Researcher: The target is the clathrin/coatomer adaptor adaptin-like N-terminal domain-containing protein from Streblomastix strix: MTEYDGITKIYELFKRKLDKYIVNKATLCLGQLFKAREINDSEMRKDIIKHLKTLINDEDEWIKIDSILRLYDLAQNEVNKAEIEKDGFVIPT

The starting binder is a nanobody: QLQLVESGGGLVQAGGSMRLSCAASRNIRGFLLGWHRQAPGKQRELVAKILGSLAAYADSVKGRFTISRDNTKNTVYLQMNSLKVEDTAVYYCAAVPLTSSELYWGQGTQVTVSS

Predicted complex (target, then binder):
Amino acid sequence: MTEYDGITKIYELFKRKLDKYIVNKATLCLGQLFKAREINDSEMRKDIIKHLKTLINDEDEWIKIDSILRLYDLAQNEVNKAEIEKDGFVIPT
Amino acid sequence: QLQLVESGGGLVQAGGSMRLSCAASRNIRGFLLGWHRQAPGKQRELVAKILGSLAAYADSVKGRFTISRDNTKNTVYLQMNSLKVEDTAVYYCAAVPLTSSELYWGQGTQVTVSS
């Protein structure tokens, strides 16, 4: 099994939208798998970054901190950074 | 290039309190800061972490420990209340800059809780 197969399975869980816990977990997991690398699938990049942006306001402090960290990691790549910064978004410090 | 120095550890009776300090060699703004611990024969575990004003805790310490920071003193604290023998461990301060993956560790401070 390749890393690609694992990424695909996790993203399929995200897309099924079964419940908030699963979607949040899949999002954070994909962010951690990519780290500072480009999410080269544009649909996935948009979906994951959009959801991370919602998680920075989650009620759970672990999820808030982790989502902010994932956004900072992703932003080290210029393609991911351009997606993050759409509409003037600034990652909280 | 961030140096972290822990202090405040020692021997304490169960039910007691202790405050750990971690002095950083420079400005700690823009870092994820945390406390980890390692009990004998166990793996190092995250105890608490802080980013800006957001703090999160391991379940085993929630309600008893409080992480805090003073940016003007470049210091992070761990206030430990209602201590248990199970809290006995070496406690390590850790820091990660938000813009990199470089992890910095202190040398650790021993906390021993006696019954």
């Amino acid at each position: 099994m390749t890393e690609y197969d694992g990424i695909t399975k996790i993203y399929e869980l995200f897309k099924r939208k079964l419940d908030k816990y699963i979607v949040n977990k899949a999002t954070l997991c994909l962010g951690q798998l990519f780290k500072a690398r480009e999410i080269n699938d544009s649909e996935m990049r948009k979906d994951i970054i959009k959801h991370l942006k919602t998680l920075i306001n989650d009620e759970d402090e672990w999820i808030k901190i982790d989502s902010i960290l994932r956004l900072y990691d992703l932003a080290q790549n210029e393609v991911n950074k351009a997606e993050i910064e759409k509409d003037g978004f600034v990652i909280p410090t | 290039q961030l140096q972290l120095v822990e202090s405040g550890g020692g021997l304490v009776q169960a039910g007691g309190s202790m405050r750990l300090s971690c002095a950083a060699s420079r400005n700690i703004r823009g870092f994820l800061l945390g406390w980890h611990r390692q009990a004998p024969g166990k793996q190092r575990e995250l105890v608490a972490k802080i980013l800006g004003s957001l703090a999160a805790y391991a379940d085993s310490v929630k309600g008893r420990f409080t992480i805090s920071r003073d940016n003007t003193k470049n210091t992070v604290y761990l206030q430990m209340n209602s201590l248990k023998v199970e809290d006995t461990a070496v406690y390590y301060c850790a820091a990660v800059p938000l813009t990199s993956s470089e992890l910095y560790w202190g040398q650790g401070t021993q906390v021993t809780v006696s019954s």

Where do they meet?

Modeller: All structures and outcomes here are computed predictions, with no experimental measurement behind them. The target site is mostly helical. It offers hydrophobic surface at W62, I65, I68, L69 and Y72, among the charged or polar E61, K64, D66, D73 and Q76, plus loop residues P92 and T93.

The nanobody relies mainly on CDR2, where K49, L51, L54, A56 and Y57 cover the target from E61 to I68. Framework L46 also rests against target W62, CDR1's L32 meets target L69, and CDR3's L98 meets target Y72. Numbering is sequential along each chain and follows no antibody scheme.

Researcher: The first variant makes the binder swaps K49Y and A58V. What do they replace, and how does it fare?

Modeller: K49 lies against target W62 and I65 and forms a salt bridge with D66, while A58 only grazes W62. The pair is predicted to destabilize the complex, so the starting design stays. No reliable binding pose emerges. Tyrosine cannot supply the charge for that bridge, which is a plausible cause, though A58V may contribute.

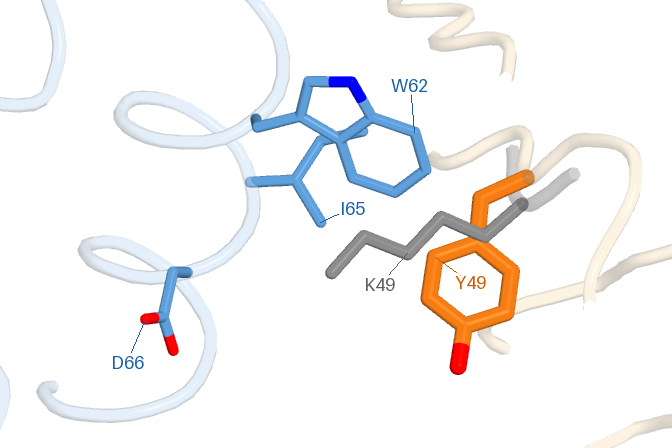
Binder swap K49Y, with the old side chain gray, the new one orange, and target W62, I65 and D66 blue. Here and below, any dashes link polar atoms that lie close in one sampled model; some don't hold up in repeat predictions, and the text doesn't count them.

Researcher: What about L54I with T99F? L54 sits against target K64 and I65, and T99 in CDR3 brushes target Q76.

Modeller: Predicted stability is about the same, and neither swap is kept. I54 retains the leucine's partners and adds target E61, while F99 lies against target Y72 and Q76. Touching more of the target brings no evident benefit here.

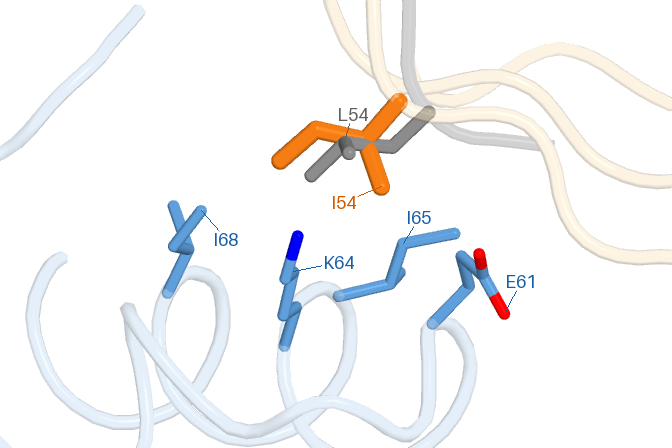
L54I beside target E61, K64, I65 and I68.

Researcher: L32A shortens the CDR1 leucine that meets target L69. What happens?

Modeller: This swap is predicted to stabilize the complex, giving the best design so far. Alanine still reaches L69, so the list of partners doesn't explain the gain. Perhaps the leucine is bulkier than this spot comfortably allows.

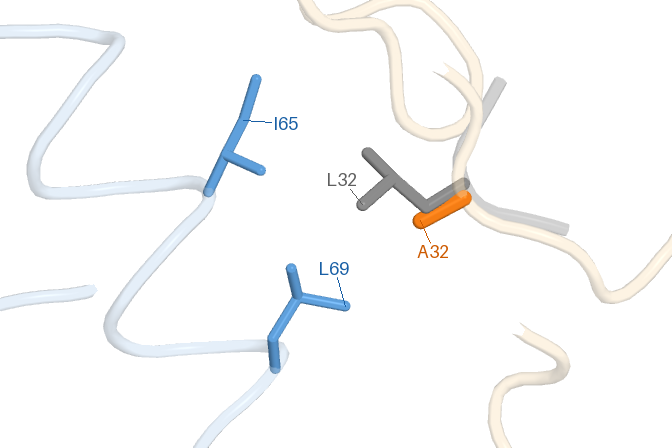
L32A with target I65 and L69.

Researcher: With A32 in place, a variant adds L54Y and T99E. Again, L54 contacts target K64 and I65, and T99 skims Q76.

Modeller: Together they are predicted to destabilize the complex greatly, and both are dropped. Y54 spreads across target E61, K64, I65 and I68, while E99 hardly reaches Q76. The ring may fit poorly despite its reach, or the new negative charge may be unwelcome at a site that includes target D73. This variant can't separate the two.

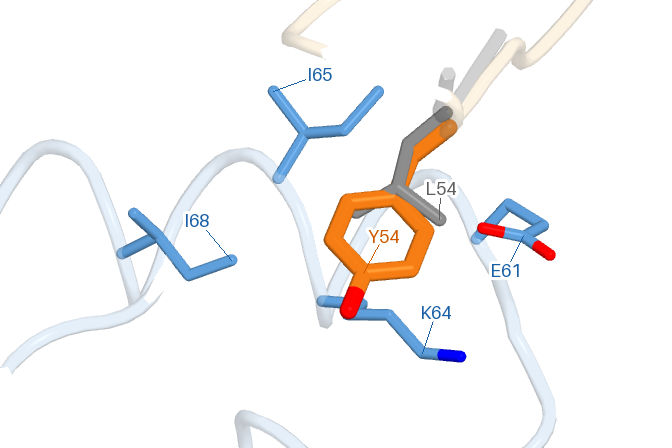
L54Y among target E61, K64, I65 and I68.

Researcher: And A55Y with S101V? A55 in CDR2 has only glancing contact with target E61 and I65, and S101 in CDR3 hydrogen-bonds to target D73.

Modeller: The variant is predicted to destabilize the complex and is set aside. Y55 remains peripheral, V101 rests against target K35 and D73, and binder L51 picks up target L69. Valine has no hydroxyl, so the likely cost is trading a hydrogen bond for a nonpolar group beside a carboxylate.

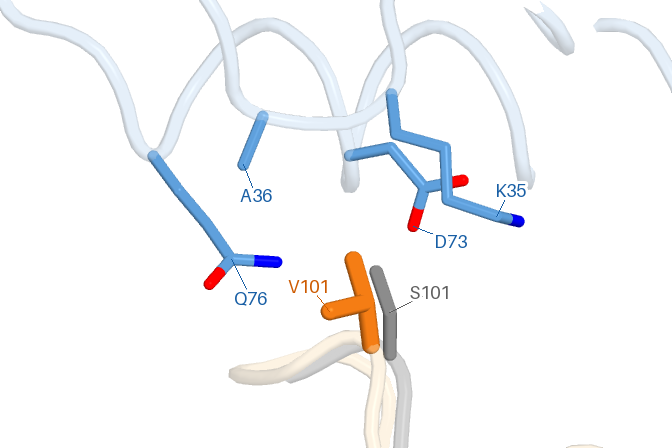
S101V near target K35, A36, D73 and Q76.

Researcher: P97D and S100T both fall in CDR3. P97 has no lasting contact with the target, and S100 just brushes target D73 and Q76.

Modeller: These are predicted to stabilize the complex, and both join A32 in the best design so far. D97 also lacks a steady partner, T100 grazes only Q76, and binder A32 loses its contact with target L69. The contacts don't explain the improvement. A change in the loop's preferred shape is possible, but neither swap can be credited alone.

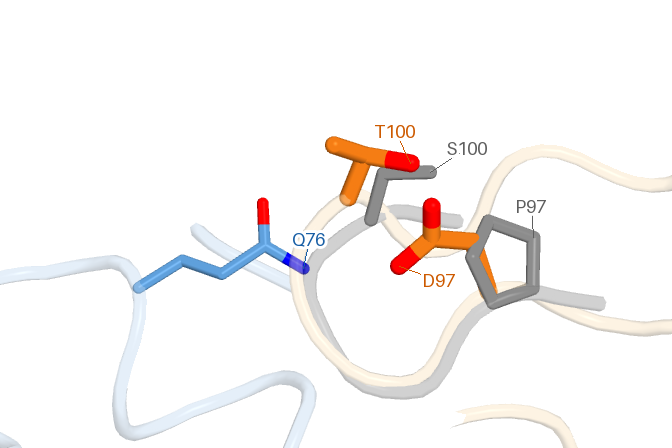
S100T and P97D with target Q76.

Researcher: What if that new threonine, at the fringe of target Q76, changes again through T100R?

Modeller: Arginine is predicted to destabilize the complex, so T100 stays. R100 makes the same faint contact and finds no salt bridge. The cause is unclear, although a long, charged side chain without a partner may be a burden.

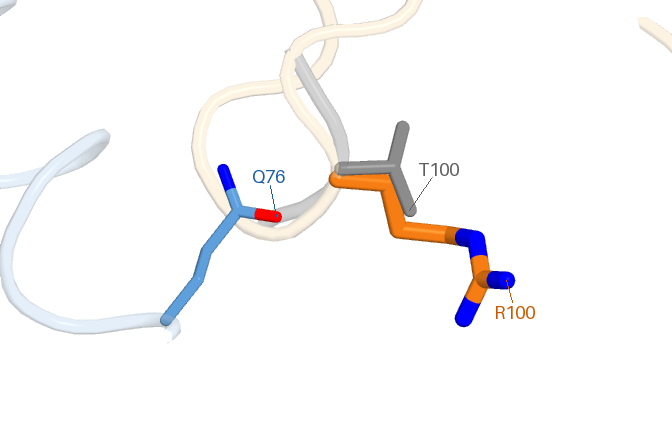
T100R beside target Q76.

Researcher: Next come G52Y and Y57T in CDR2. In the current design, G52 scarcely reaches target T93, and Y57 only skims target W62.

Modeller: The pair is predicted to stabilize the complex and is carried into the best design so far. Y52 hydrogen-bonds to target Y72 and leans on T93, while T57 stays marginal. Elsewhere, binder A32 regains target L69, K49 hydrogen-bonds to the backbone of target W62, and A58 settles against that tryptophan. Tyrosine plausibly fills space that glycine leaves empty, but Y57T could also help by letting its neighbours sit closer.

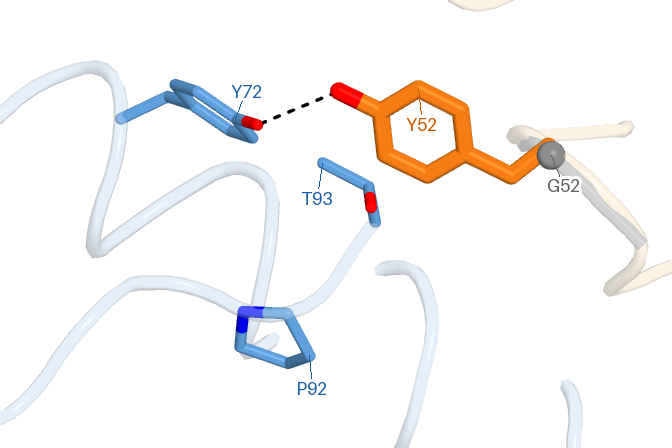
G52Y with target Y72, P92 and T93.

Researcher: On that background, what do L98M and S101N do? L98 rests on target Y72, and S101 now hydrogen-bonds to target D73 and Q76.

Modeller: They are predicted to destabilize the complex sharply, and neither is retained. M98 reaches target L69 as well as Y72, while binder A32 loses L69. N101 keeps the bond to D73 but merely rests against Q76. Methionine may intrude on A32's contact, or asparagine may be too long for serine's polar niche.

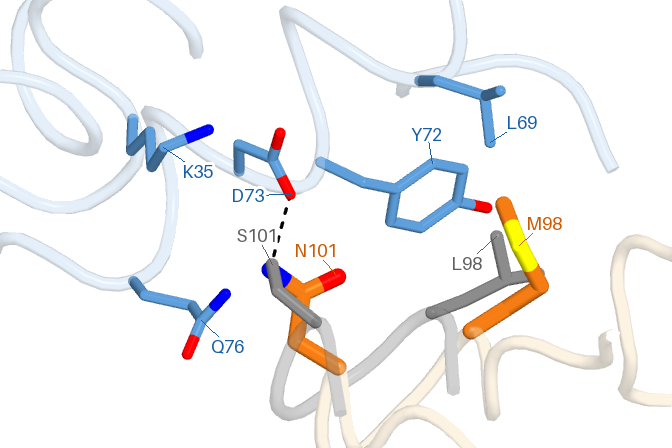
S101N and L98M near target L69, Y72, D73 and Q76.

Researcher: Consider K49N with I50F. K49 lies along target W62 and I65, bonds to the W62 backbone and pairs with D66. Binder I50 only brushes I65.

Modeller: This variant is predicted to destabilize the complex severely and is discarded. It has no dependable pose from which to read contacts. Asparagine is short and neutral, so it probably replaces neither lysine's reach nor its charge. Phenylalanine might also disturb the nanobody's own packing.

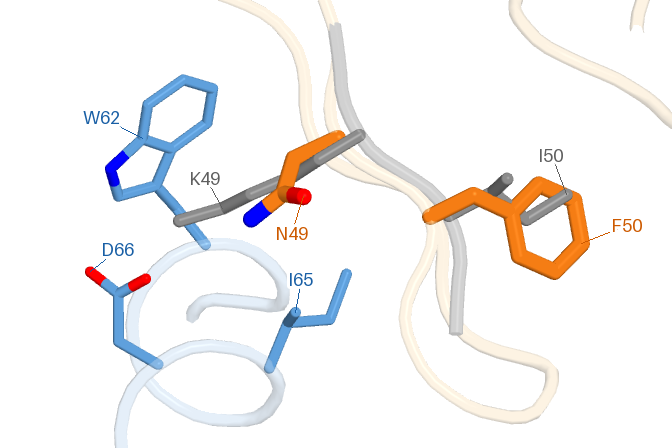
K49N and I50F laid onto the earlier design's pose, with target W62, I65 and D66.

Researcher: Another variant combines Y52H with S101N. Y52 bonds to target Y72 and contacts T93, while S101 bonds to target D73 and Q76.

Modeller: The combination is predicted to destabilize the complex greatly, so Y52 and S101 remain. H52 keeps T93 but loses the bond to Y72, which the shorter ring may be unable to reach. N101 bonds to both of serine's partners this time and presses against D73. Still, S101N appears in two poor variants, so the histidine can't take all the blame.

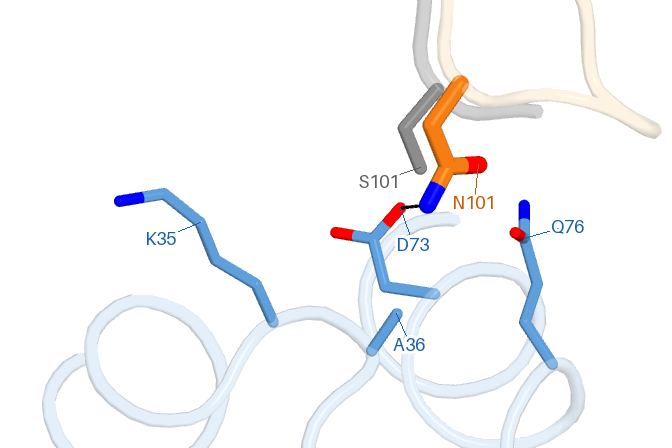
S101N with target K35, A36, D73 and Q76.

Researcher: How about L51V and A56I? L51 now spans target I65, I68 and L69, and A56 nestles against target E61 and W62.

Modeller: They are predicted to destabilize the complex by a wide margin and are not kept. The binder can't be placed with confidence. Valine may fall short of the hydrophobic patch, while isoleucine may crowd a space suited to a methyl group.

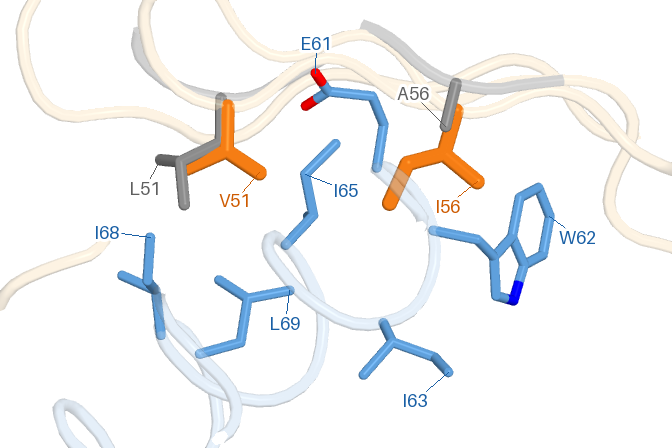
L51V and A56I laid onto the earlier design's pose, near target E61, W62, I65, I68 and L69.

Researcher: L54Y now comes with S101H. The leucine touches target K64 and I65, and the serine bonds to target D73 and Q76.

Modeller: This pairing is predicted to destabilize the complex strongly, and it is dropped. Y54 contacts target E61, K64, I65 and I68. H101 keeps the hydrogen bonds and lies against target Y72 and Q76. Binder Y52 also meets target P92 and bonds to its backbone, and the backbone of binder A55 bonds to target E61. These richer contacts don't account for the result. Both L54Y variants fare badly, hinting that the ring is costly to accommodate, though neither isolates it.

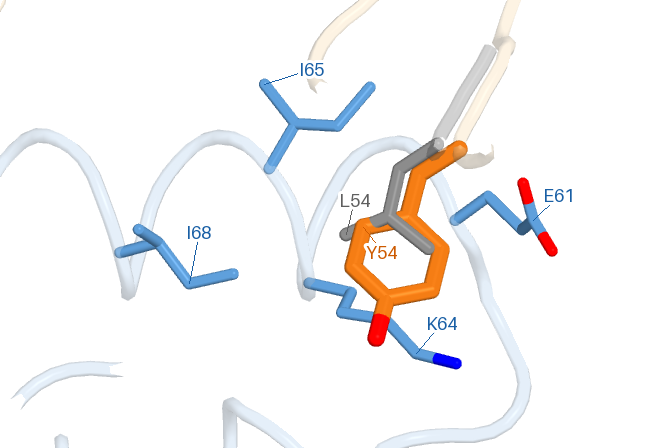
L54Y alongside target E61, K64, I65 and I68.

Researcher: What follows from A55T and T99Y? A55 lightly touches target E61 and I65, as T99 does target Q76.

Modeller: They are predicted to leave stability essentially unchanged, and the best design so far stands. T55 stays peripheral and Y99 rests on target Y72. Meanwhile, binder A32 loses target L69, and K49 loses its bond to the target W62 backbone. The gains and losses may cancel.

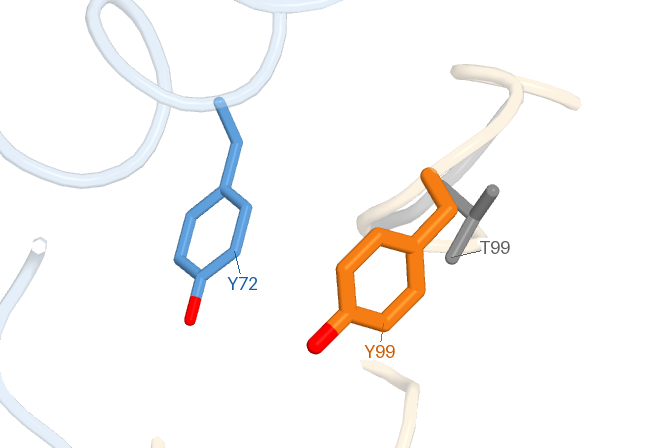
T99Y beside target Y72.

Researcher: Then A32T with I50L, where A32 contacts target L69 and I50 grazes target I65?

Modeller: These swaps are predicted to destabilize the complex and are left behind. T32 still meets L69, while L50 has no persistent target contact. Since alanine also outperforms leucine at binder position 32, a small side chain may suit it best, but I50L could share the cost.

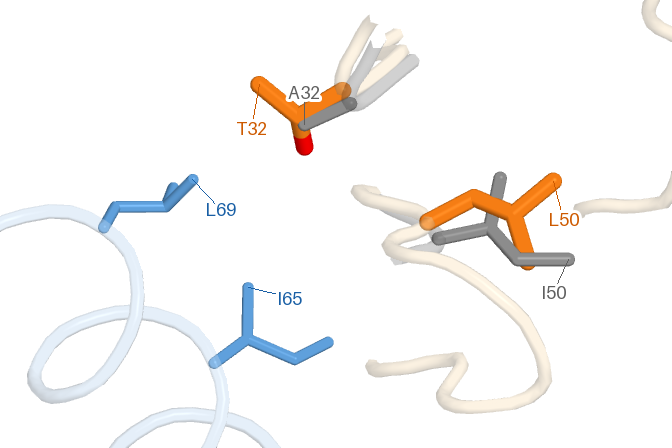
A32T and I50L with target I65 and L69.

Researcher: L51F changes the leucine over target I65, I68 and L69, and comes with T100I, whose threonine skims target Q76. How do they fare?

Modeller: They are predicted to destabilize the complex heavily, so neither carries forward. The binder shifts, with F51 leaving I65 and contacting target I68, L69, Y72 and T93. Binder K49 loses its salt bridge to target D66, and binder Y52 its bond to target Y72. I100 remains marginal, so the likelier explanation is that the larger ring pushes CDR2 out of register.

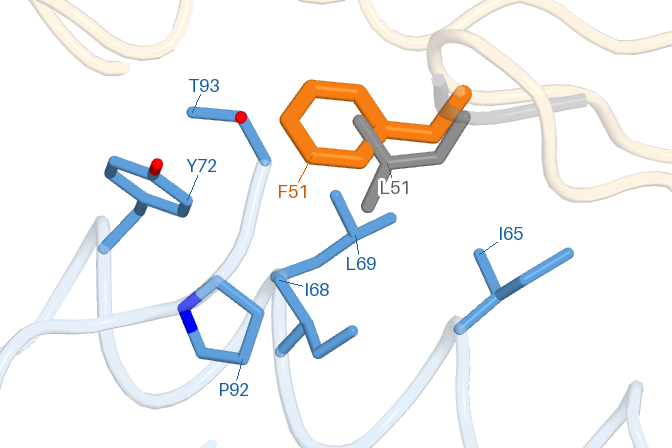
L51F among target I65, I68, L69, Y72 and T93.

Researcher: What does K49H do alone? The lysine has its contacts with target W62 and I65, the W62 backbone bond and the D66 salt bridge.

Modeller: By itself, it is predicted to destabilize the complex greatly, and K49 stays. H49 still touches W62 and I65, but the hydrogen bond and salt bridge vanish and the pose moves. Like tyrosine and asparagine, the mostly neutral histidine probably fails to supply a positive charge within reach of D66.

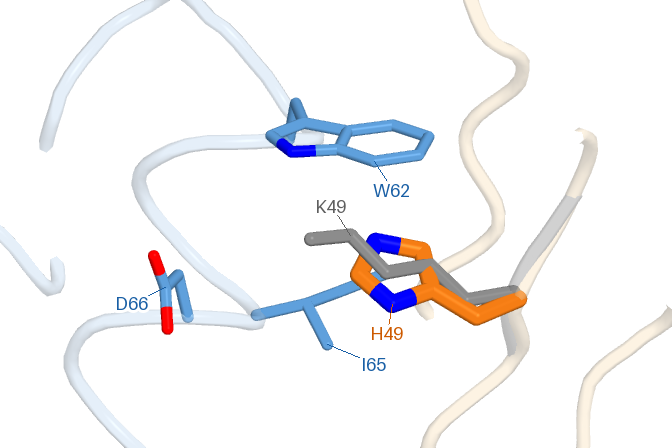
K49H with target W62, I65 and D66.

Researcher: And A56L alone, at the alanine against target E61 and W62?

Modeller: Leucine is predicted to destabilize the complex severely and is rejected. No trustworthy pose is found. Because this swap is isolated, it supports the inference that the binder approaches the helix too closely here for a large side chain.

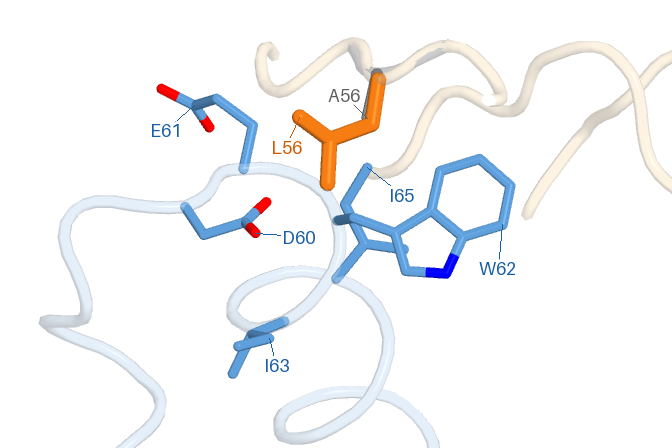
A56L laid onto the earlier design's pose, near target E61, W62 and I65.

Researcher: What about Y52M with A56K? Y52 bonds to target Y72 and leans on T93, and A56 meets target E61 and W62.

Modeller: The pair is predicted to destabilize the complex greatly and isn't adopted. The binder's placement is again uncertain. Lysine might seem a match for target E61, but crowding would fit this result along with those for isoleucine and leucine. Methionine also lacks tyrosine's hydroxyl, so both swaps may hurt.

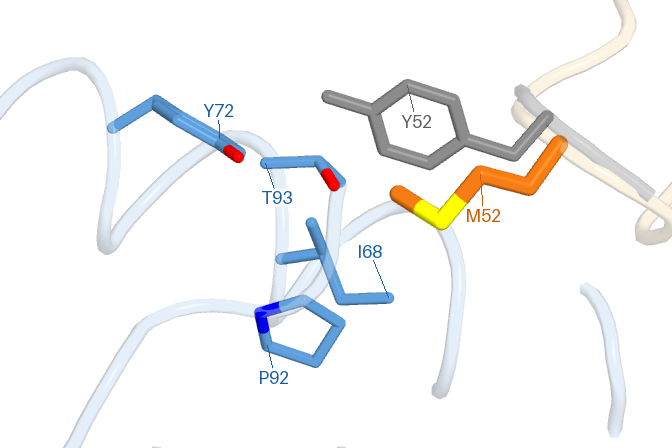
Y52M with target I68, Y72, P92 and T93.

Researcher: Which design is best overall?

Modeller: The one carrying L32A, G52Y, Y57T, P97D and S100T. Together these swaps are predicted to stabilize the complex greatly relative to the start, and the interface is modelled with confidence. Its sequence is: QLQLVESGGGLVQAGGSMRLSCAASRNIRGFALGWHRQAPGKQRELVAKILYSLAATADSVKGRFTISRDNTKNTVYLQMNSLKVEDTAVYYCAAVDLTTSELYWGQGTQVTVSS

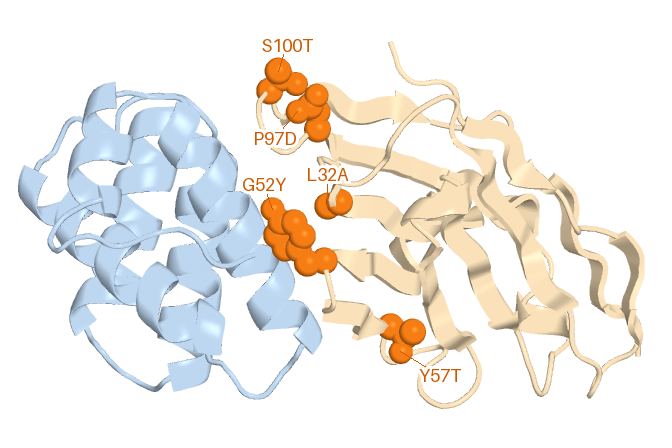
The whole final complex, with the target pale blue, the binder pale orange and the side chains that differ from the start as orange spheres.

Researcher: So what does this target want from a binder?

Modeller: The predictions favor a close fit along its hydrophobic helical face, secured by polar contacts. In CDR2, that means lysine at 49 for target D66 and W62, a small alanine at 56 against target E61 and W62, leucine at 51 over target I65, I68 and L69, and an aliphatic residue at 54 beside target K64 and I65. Tyrosine at 52 extends the interface to target Y72 and T93, while binder L46 and A58 flank target W62.

In the other loops, they favor alanine at 32 against target L69, leucine at 98 on target Y72, and serine at 101 for target D73 and Q76. Single swaps support the choices at 32, 49 and 56, whereas evidence at 51, 52, 54, 98 and 101 comes from pairs. Binder T57, D97 and T100 are retained with little direct contact.

The predictions argue against removing the charge at 49, enlarging 56 or placing arginine at 100, and more tentatively against aromatic rings at 51 or 54 and replacing S101. Extra contacts alone are a poor guide, because this site appears to reward side chains sized to the space available.